Substitutions in an antibody Fv modelled against the antiterminator Rof

The target was the transcriptional antiterminator Rof from Acidithiobacillaceae, possibly a single domain of the protein. The binder was an antibody Fv, numbered sequentially along each chain.

Target sequence: MSAPAEPYVPISCALHSELELAAMRRRPLQLQLRNGRSLRGTITDVWTAYGREWLLLAVQSASSRSDYLIDLTQIEGAYAVQS

Starting design: VH: EVQLQESGPSLVKPSQTLSLTCSVTGDSVTSDDWSWIRKFPGNKLEYMGYIATNGNANYHPSLKSRISITRDTSKNQYYLQLNSVTTEDTATYYCASYEGNVWGAGTTVTVSS VL: DIVLTQSPATLSVTPGDSVSLSCRASQSIEMLLHWYQQKSHESPRLLIKYAVKSMSGIPSRFSGSGSGTDFTLSINSVETEDFGMYFCQQRYDELSTFGGGTKLEIK

Structure prediction before any mutation:
Amino acid sequence: MSAPAEPYVPISCALHSELELAAMRRRPLQLQLRNGRSLRGTITDVWTAYGREWLLLAVQSASSRSDYLIDLTQIEGAYAVQS
Amino acid sequence: EVQLQESGPSLVKPSQTLSLTCSVTGDSVTSDDWSWIRKFPGNKLEYMGYIATNGNANYHPSLKSRISITRDTSKNQYYLQLNSVTTEDTATYYCASYEGNVWGAGTTVTVSS
Amino acid sequence: DIVLTQSPATLSVTPGDSVSLSCRASQSIEMLLHWYQQKSHESPRLLIKYAVKSMSGIPSRFSGSGSGTDFTLSINSVETEDFGMYFCQQRYDELSTFGGGTKLEIK
């Protein structure tokens, strides 16, 4: 193993609830990740597996759709897309 | 409840264009991404492509030169056009939601002279 | 292109047996694998999303596992209505691919 495993740091209950609500309502979100990435899309699913929680973020461009599998512990913040 | 129904010819001659319609009920054709998938004799499934909510389509590279997927929002339908068919295009054709949770019943198309 | 190899091609069992169906990907697809059942004269039915997430209404005897390249669909105590074809589908690419299928048939 060339790098240590990252520690498990759960997200807050408030952030978890906001993600679940946004998923239910299919509202676009901007997600800020711990690695500095920012992604804008719609949560299409949330589930639990292998001791972690996961979501699928659908990011639609003009020419394609990209689906991102995101471990919820990697999310620093979730922000409504302003209209 | 969302339902999908394929319609079109069951027999097409080689070199002609195969045209199929998928009628969508229970949802708007503009509110989701929609796929065409076919199953060959011998049970091989092929993902042909999809049309996105913005109306743009994406196609399997092997079909890109001869496939078109379009929609008509007033009829709540989307369409498959496959040009220059050969006997190797004989298959059961399905429309399906992009996520794969809703499928039509399928329509069998034979390409034969 | 991501190739999915399903094994075995045919699995002959008696109702009540427990079975495992394999799907192996040519590269990591993380958890982005779906399982479908297709019975004779029916369209495919989505059983499991993301390797492990059972769809609503799927009997609890169906379960999925795996990540990366090796995936398994398990059926605990096969029932007569379970016979048919089973396909895996990768969802890692937007233009996905399917495995060649496993036929589950009565011995």

The site spanned target strands bearing Asp45, Trp47, Trp54, Leu56 and Leu69, which faced the light chain, and the stretch from Gln60 to Arg65, which mainly faced the heavy chain. All structures, and all gains, losses and neutral effects reported here, were computed rather than measured.

In simulations of the complex, the light-chain L32E variant was predicted to bind far less favorably than the starting design. Leu32, in CDR-L1, had packed against target Leu69, whereas the glutamate variant gave no reliable pose. A carboxylate was probably costly to bury beside this hydrophobic side chain.

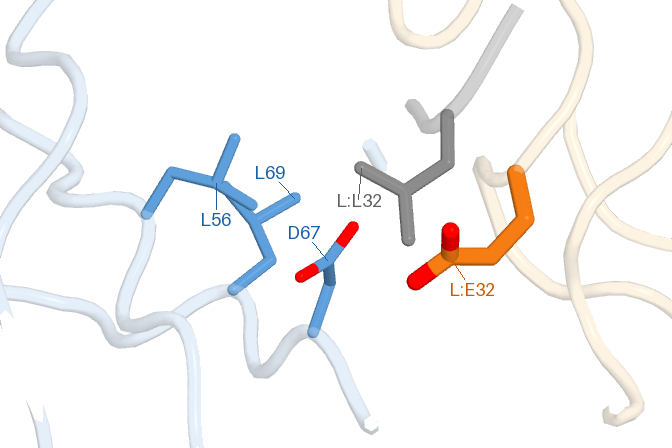
Light-chain L32E, with the old side chain in gray, the new one in orange and target Leu56, Asp67 and Leu69 in blue. Here and below, any dashes link polar atoms that lie close in one sampled model; a bond that most other predictions lack is treated as absent in the text.

By the model's reckoning, the light-chain Y50I variant was a weaker binder than the running best, still the starting design. Tyr50, in CDR-L2, had hydrogen-bonded to target Asp45 and packed against Asp45, Trp47 and Leu56. Isoleucine lost the hydrogen bond and the Leu56 contact, while light-chain Met31 and Leu32 lost contact with target Trp54 and Leu69, respectively. The branched side chain may have disturbed the seating of the neighboring loop.

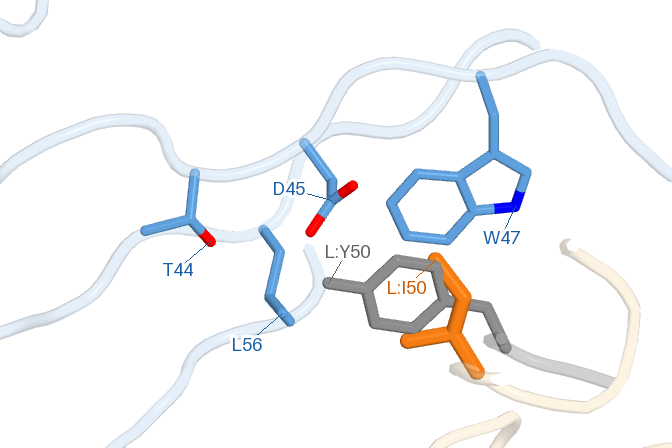
Light-chain Y50I with target Thr44, Asp45, Trp47 and Leu56.

The predicted effect of heavy-chain Y98D with light-chain V52K and E94D was strongly unfavorable for binding. The original residues, in CDR-H3, CDR-L2 and CDR-L3, had packed against target Arg65, Tyr50 and Ser64, respectively. The variant could not be placed with confidence. Exchanging two packing side chains for charged ones was a plausible cause, but no substitution was tested alone.

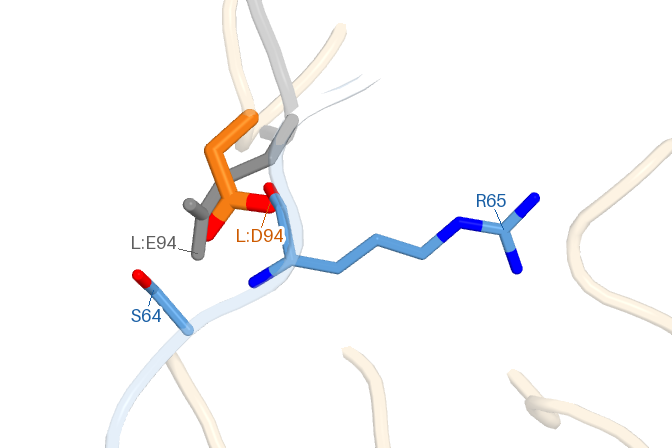
Light-chain E94D, laid onto the earlier design's pose, with target Ser64 and Arg65.

In the modelled complex, a variant combining heavy-chain N54K and Y98R with light-chain K53F bound far less favorably than the running best. Asn54, in CDR-H2, had hydrogen-bonded to the backbone of target Ala62. Lys53, in CDR-L2, had formed a salt bridge with target Asp45 and rested on Trp47. No dependable pose emerged. Phenylalanine offered Asp45 no polar partner, and the new arginine may have repelled target Arg65.

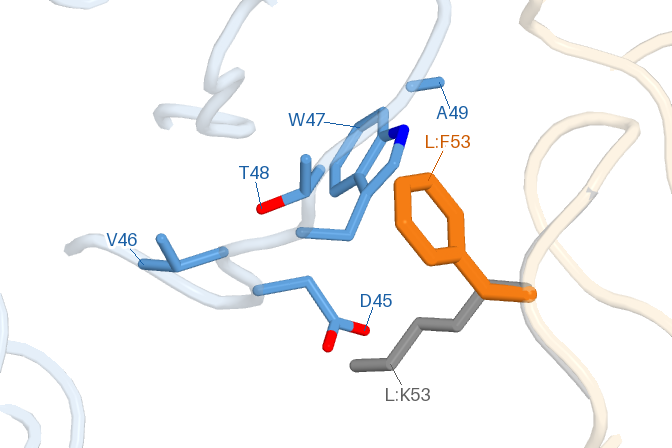
Light-chain K53F, laid onto the earlier design's pose, with target Asp45, Trp47 and neighboring residues.

The model rated heavy-chain Y50W with light-chain Y50K a much weaker binder than the running best. Heavy-chain Tyr50, in CDR-H2, had hydrogen-bonded to the backbone of target Arg65, a bond that a bulkier indole might not reproduce. Lysine could in principle pair with target Asp45, but would also bring a charge near Leu56. The pose was too uncertain to test either explanation.

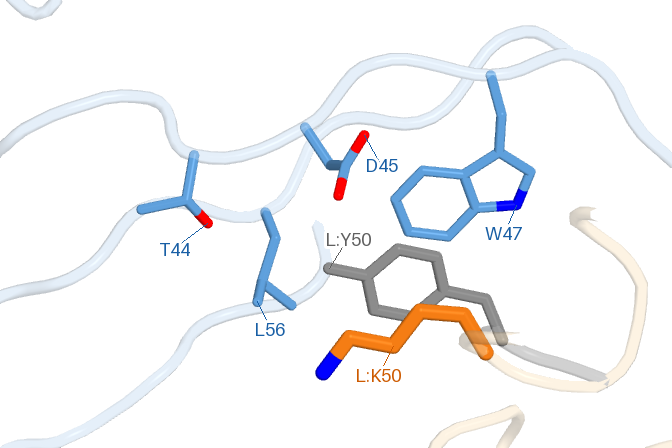
Light-chain Y50K, laid onto the earlier design's pose, with target Thr44, Asp45, Trp47 and Leu56.

The computed effect of light-chain E30Q and K53Q was favorable for binding, and both were carried forward. Gln30, in CDR-L1, packed against target Leu69 as glutamate had. Gln53 kept the contact with target Trp47 and replaced the Asp45 salt bridge with a hydrogen bond. The gain came although light-chain Leu32 no longer packed on target Leu69 and light-chain Tyr50 lost its hydrogen bond to target Asp45. Neutral amides may have been easier than charges to bury against hydrophobic groups, though their contributions were not separated.

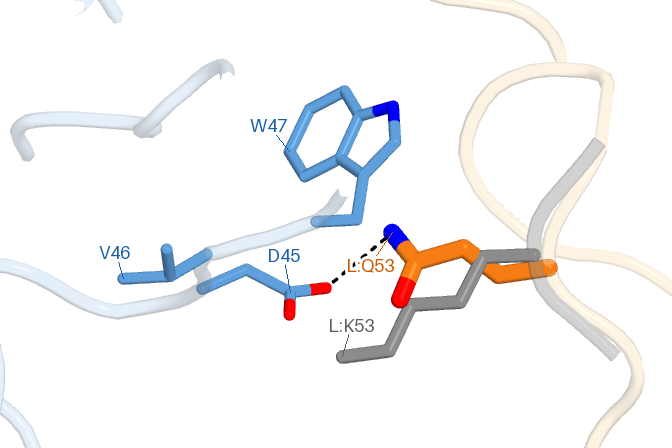
Light-chain K53Q with target Asp45, Val46 and Trp47.

In simulations, heavy-chain Y50R and N54E with light-chain Y50R gave a variant expected to bind far less favorably than the new running best. The two heavy-chain residues had hydrogen-bonded to the target backbone at Ser61, Ala62 and Arg65, and both tyrosines had provided packing. With three new charges, the variant had no well-defined pose. Repulsion between heavy-chain Arg50 and target Arg65 was one possible cause.

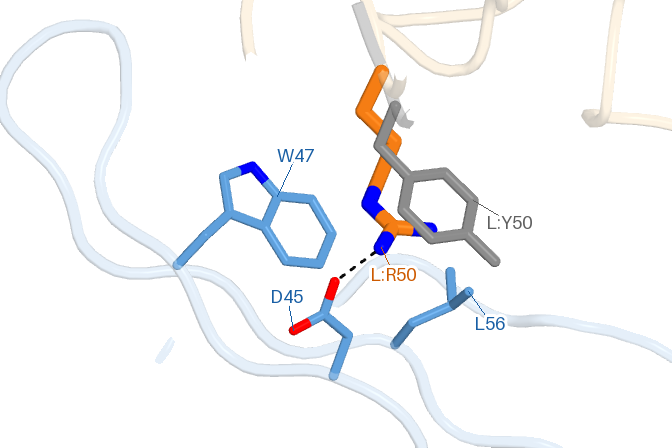
Light-chain Y50R with target Asp45, Trp47 and Leu56.

By the model's estimate, the heavy-chain D33S and Y98E variant was a far weaker binder than the running best. Asp33, in CDR-H1, had formed a salt bridge with target Arg65, against which Tyr98 packed. Although glutamate offered a replacement negative charge, no convincing pose was found. Charge alone apparently could not stand in for the packing around the arginine.

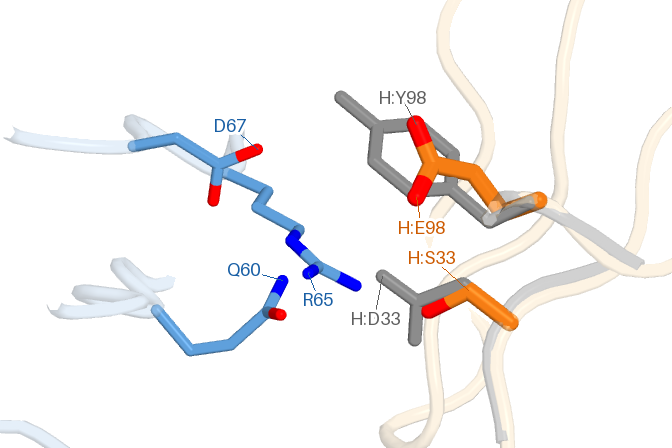
Heavy-chain D33S and Y98E, laid onto the earlier design's pose, with target Gln60, Arg65 and Asp67.

For heavy-chain D33E with Y98A, the predicted effect on binding was strongly unfavorable. This pair kept an acid at position 33 but cut the ring that had lain against target Arg65 down to a methyl group. The pose was again unreliable. Loss of the ring was a likely contributor, although the longer acid could not be excluded.

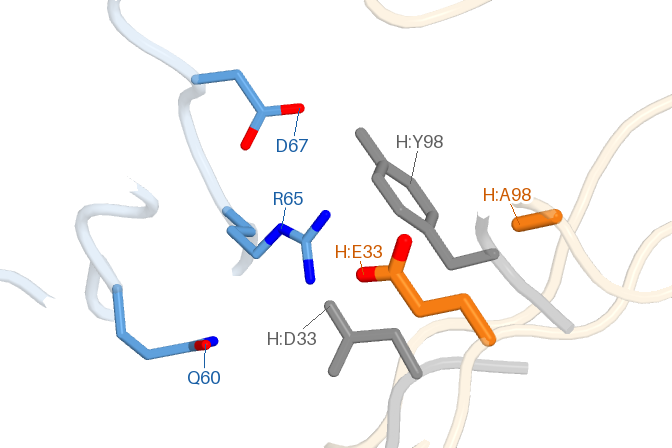
Heavy-chain D33E and Y98A with target Gln60, Arg65 and Asp67.

When modelled with the target, heavy-chain D33E and Y98Q with light-chain Y50H bound far less favorably than the running best. Glu33 kept the salt bridge with target Arg65, but Gln98 only grazed that residue. Heavy-chain Tyr50 and Asn58 lost hydrogen bonds to the target backbone, and heavy-chain Glu99 lost its salt bridge with Arg65. His50 hydrogen-bonded to target Asp45 and packed on Trp47, leaving Leu56 to light-chain Leu32. The losses suggested that the Tyr98 ring helped organize the contacts around the arginine.

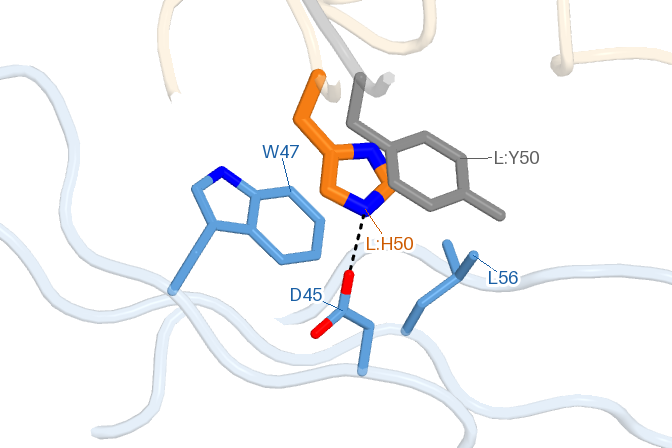
Light-chain Y50H with target Asp45, Trp47 and Leu56.

The light-chain Q30I variant was, by the model's reckoning, a much weaker binder than the running best. Gln30 had packed against target Leu69, yet the more hydrophobic isoleucine yielded no trustworthy pose. Since glutamate and glutamine had both been accommodated, the position may have needed a flexible side chain with a polar tip.

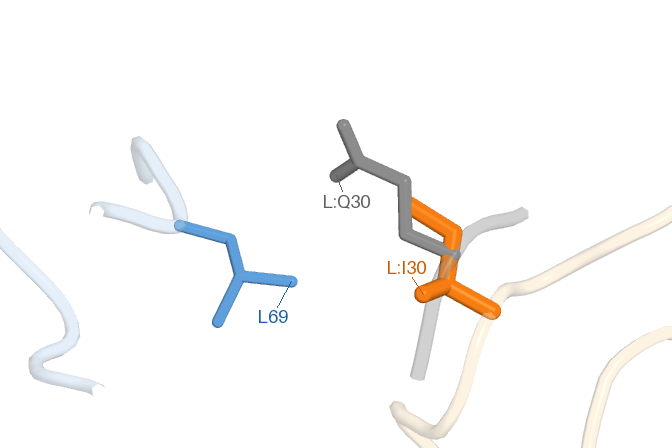
Light-chain Q30I with target Leu69.

Heavy-chain N56G and N101P with light-chain D93S had a favorable computed effect on binding, and all three were retained. Asn56, in CDR-H2, had hydrogen-bonded to the backbone of target Ala62, whereas glycine only brushed Ala62 and Ser63. Position 101 in CDR-H3 and position 93 in CDR-L3 made no lasting target contact before or after. Heavy-chain Asn58 and light-chain Glu94 also lost hydrogen bonds to the target backbone. The contacts therefore did not explain the gain, which may have reflected loop conformation.

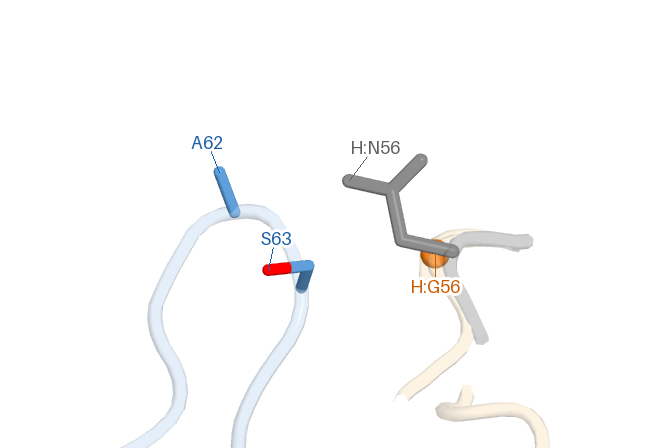
Heavy-chain N56G with target Ala62 and Ser63.

In simulations of the complex, heavy-chain A57V with light-chain K49R was predicted to bind far less favorably than the running best. Valine in CDR-H2, like alanine, scarcely reached target Ser63, and the framework arginine preserved the salt bridge with target Asp45. However, heavy-chain Asn54 and light-chain Gln53 lost their hydrogen bonds to target Ala62 and Asp45, respectively, while light-chain Ser67 gained one to the backbone of target Met1. Either larger side chain may have displaced its neighbors.

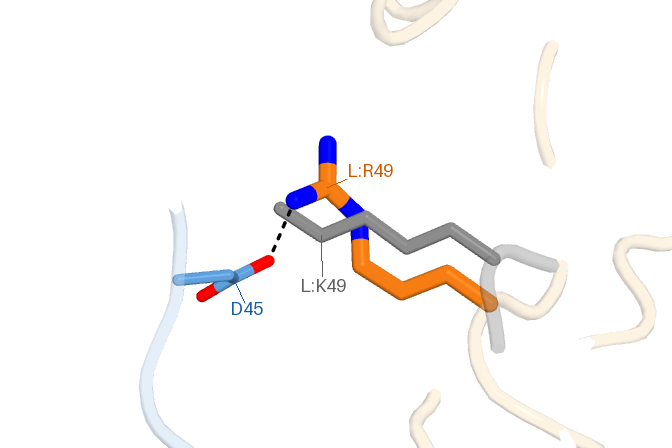
Light-chain K49R with target Asp45.

The model judged heavy-chain D33F with light-chain R91H about as good a binder as the running best, and the pair was not kept. Phenylalanine packed against target Gln60 and Arg65, replacing a hydrogen bond and a salt bridge. Position 91, in CDR-L3, remained marginal to target Asp67. Heavy-chain Ala52, Thr53 and Ala57 gained contacts with target Gln60 or Ser63, while heavy-chain Tyr50 stopped packing on target Arg65. The new contacts appeared to offset the lost ones.

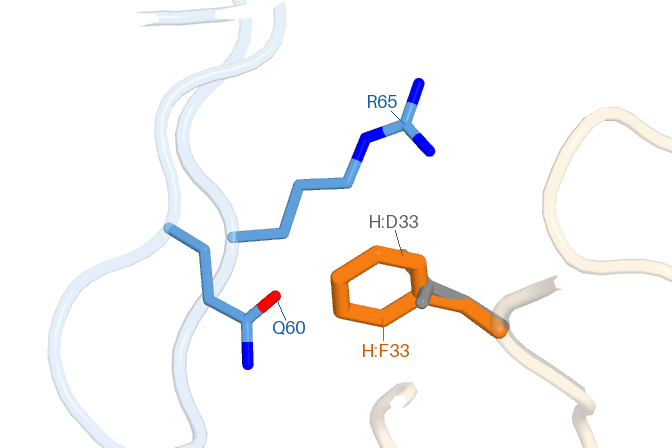
Heavy-chain D33F with target Gln60 and Arg65.

The predicted effect of heavy-chain A57S was roughly neutral for binding, and alanine was retained. Both side chains made only glancing contact with target Ser63, so the added hydroxyl apparently found no useful partner.

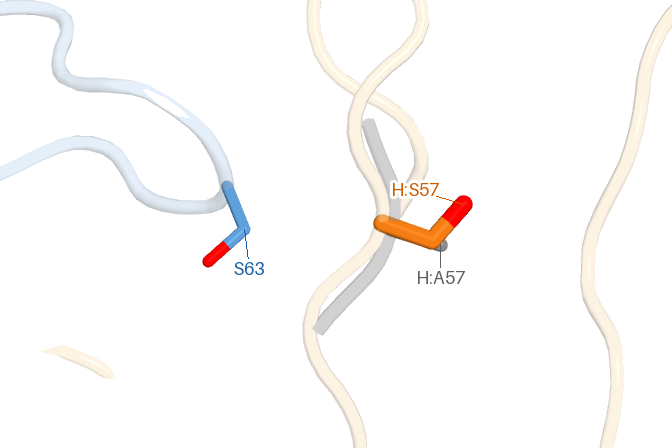
Heavy-chain A57S with target Ser63.

In complex with the target, the heavy-chain A52L variant was predicted to bind more favorably than the running best, and replaced it. Ala52, in CDR-H2, had hardly reached target Gln60, whereas leucine packed against Gln60, Ser63 and Ser64. Heavy-chain Thr53 gained a hydrogen bond to target Gln60, and heavy-chain Glu99 and light-chain Glu94 gained packing on target Thr44 and Ser64, respectively. Leucine probably filled a gap against the target loop and settled the surrounding residues.

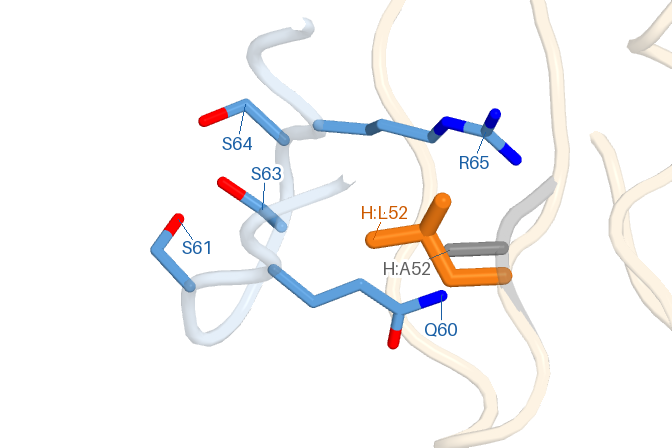
Heavy-chain A52L with target Gln60, Ser61, Ser63, Ser64 and Arg65.

By the model's reckoning, heavy-chain Y98F and E99M with light-chain Y50T gave about as good a binder as the running best, and none was adopted. Phe98 still packed on target Arg65, suggesting that the ring mattered more than the hydroxyl. Met99, in CDR-H3, gave up salt bridges with target Arg26 and Arg65 for faint contacts. Thr50 packed only on target Trp47, and light-chain Met31 lost contact with target Ala49. The contacts did not explain why these losses were tolerated.

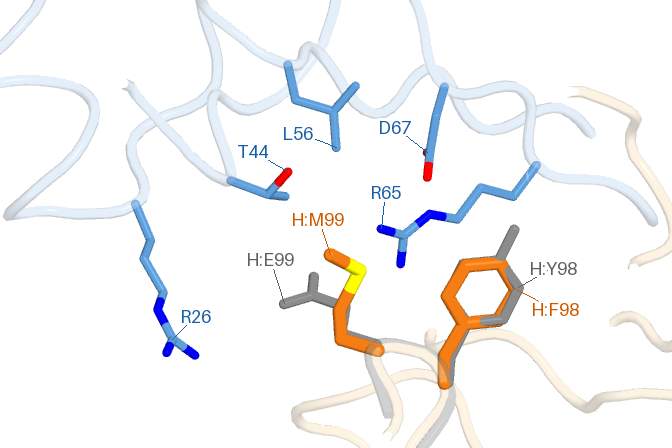
Heavy-chain Y98F and E99M with target Arg26, Thr44, Leu56, Arg65 and Asp67.

The best design overall carried heavy-chain A52L, N56G and N101P and light-chain E30Q, K53Q and D93S. It was predicted to bind far more favorably than the starting design, with a confidently modelled interface.

Final design: VH: EVQLQESGPSLVKPSQTLSLTCSVTGDSVTSDDWSWIRKFPGNKLEYMGYILTNGGANYHPSLKSRISITRDTSKNQYYLQLNSVTTEDTATYYCASYEGPVWGAGTTVTVSS VL: DIVLTQSPATLSVTPGDSVSLSCRASQSIQMLLHWYQQKSHESPRLLIKYAVQSMSGIPSRFSGSGSGTDFTLSINSVETEDFGMYFCQQRYSELSTFGGGTKLEIK

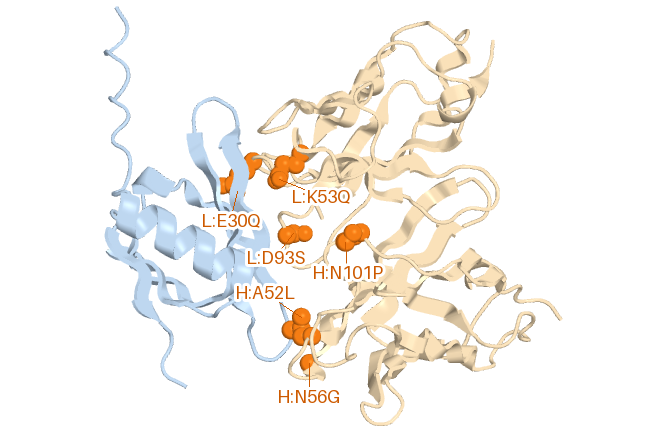
The final complex, with the target in pale blue, the binder in pale orange and side chains that differ from the start as orange spheres.

Around target Arg65, the predictions favored an aromatic ring at heavy-chain position 98, since every variant lacking one fared much worse, although always alongside other substitutions. Heavy-chain Tyr50 bonded to the arginine's backbone and was never replaced without a loss. The salt bridges from heavy-chain Asp33 and Glu99 were each dispensable in one combination. Against the target's Gln60 to Ser64 segment, leucine was favored over alanine at heavy-chain position 52, the only gain traced to a single substitution.

On the target's Asp45 and Trp47 face, the predictions favored light-chain Lys49 as the salt-bridge partner, Met31 for hydrophobic packing, and glutamines at positions 30 and 53, tested as a pair. Tyrosine suited light-chain position 50, though threonine was tolerated in one combination. In the light chain, the predictions favored avoiding glutamate at position 32, isoleucine at 30 or 50 and, on evidence from combined changes only, basic residues at 50 and arginine at 49.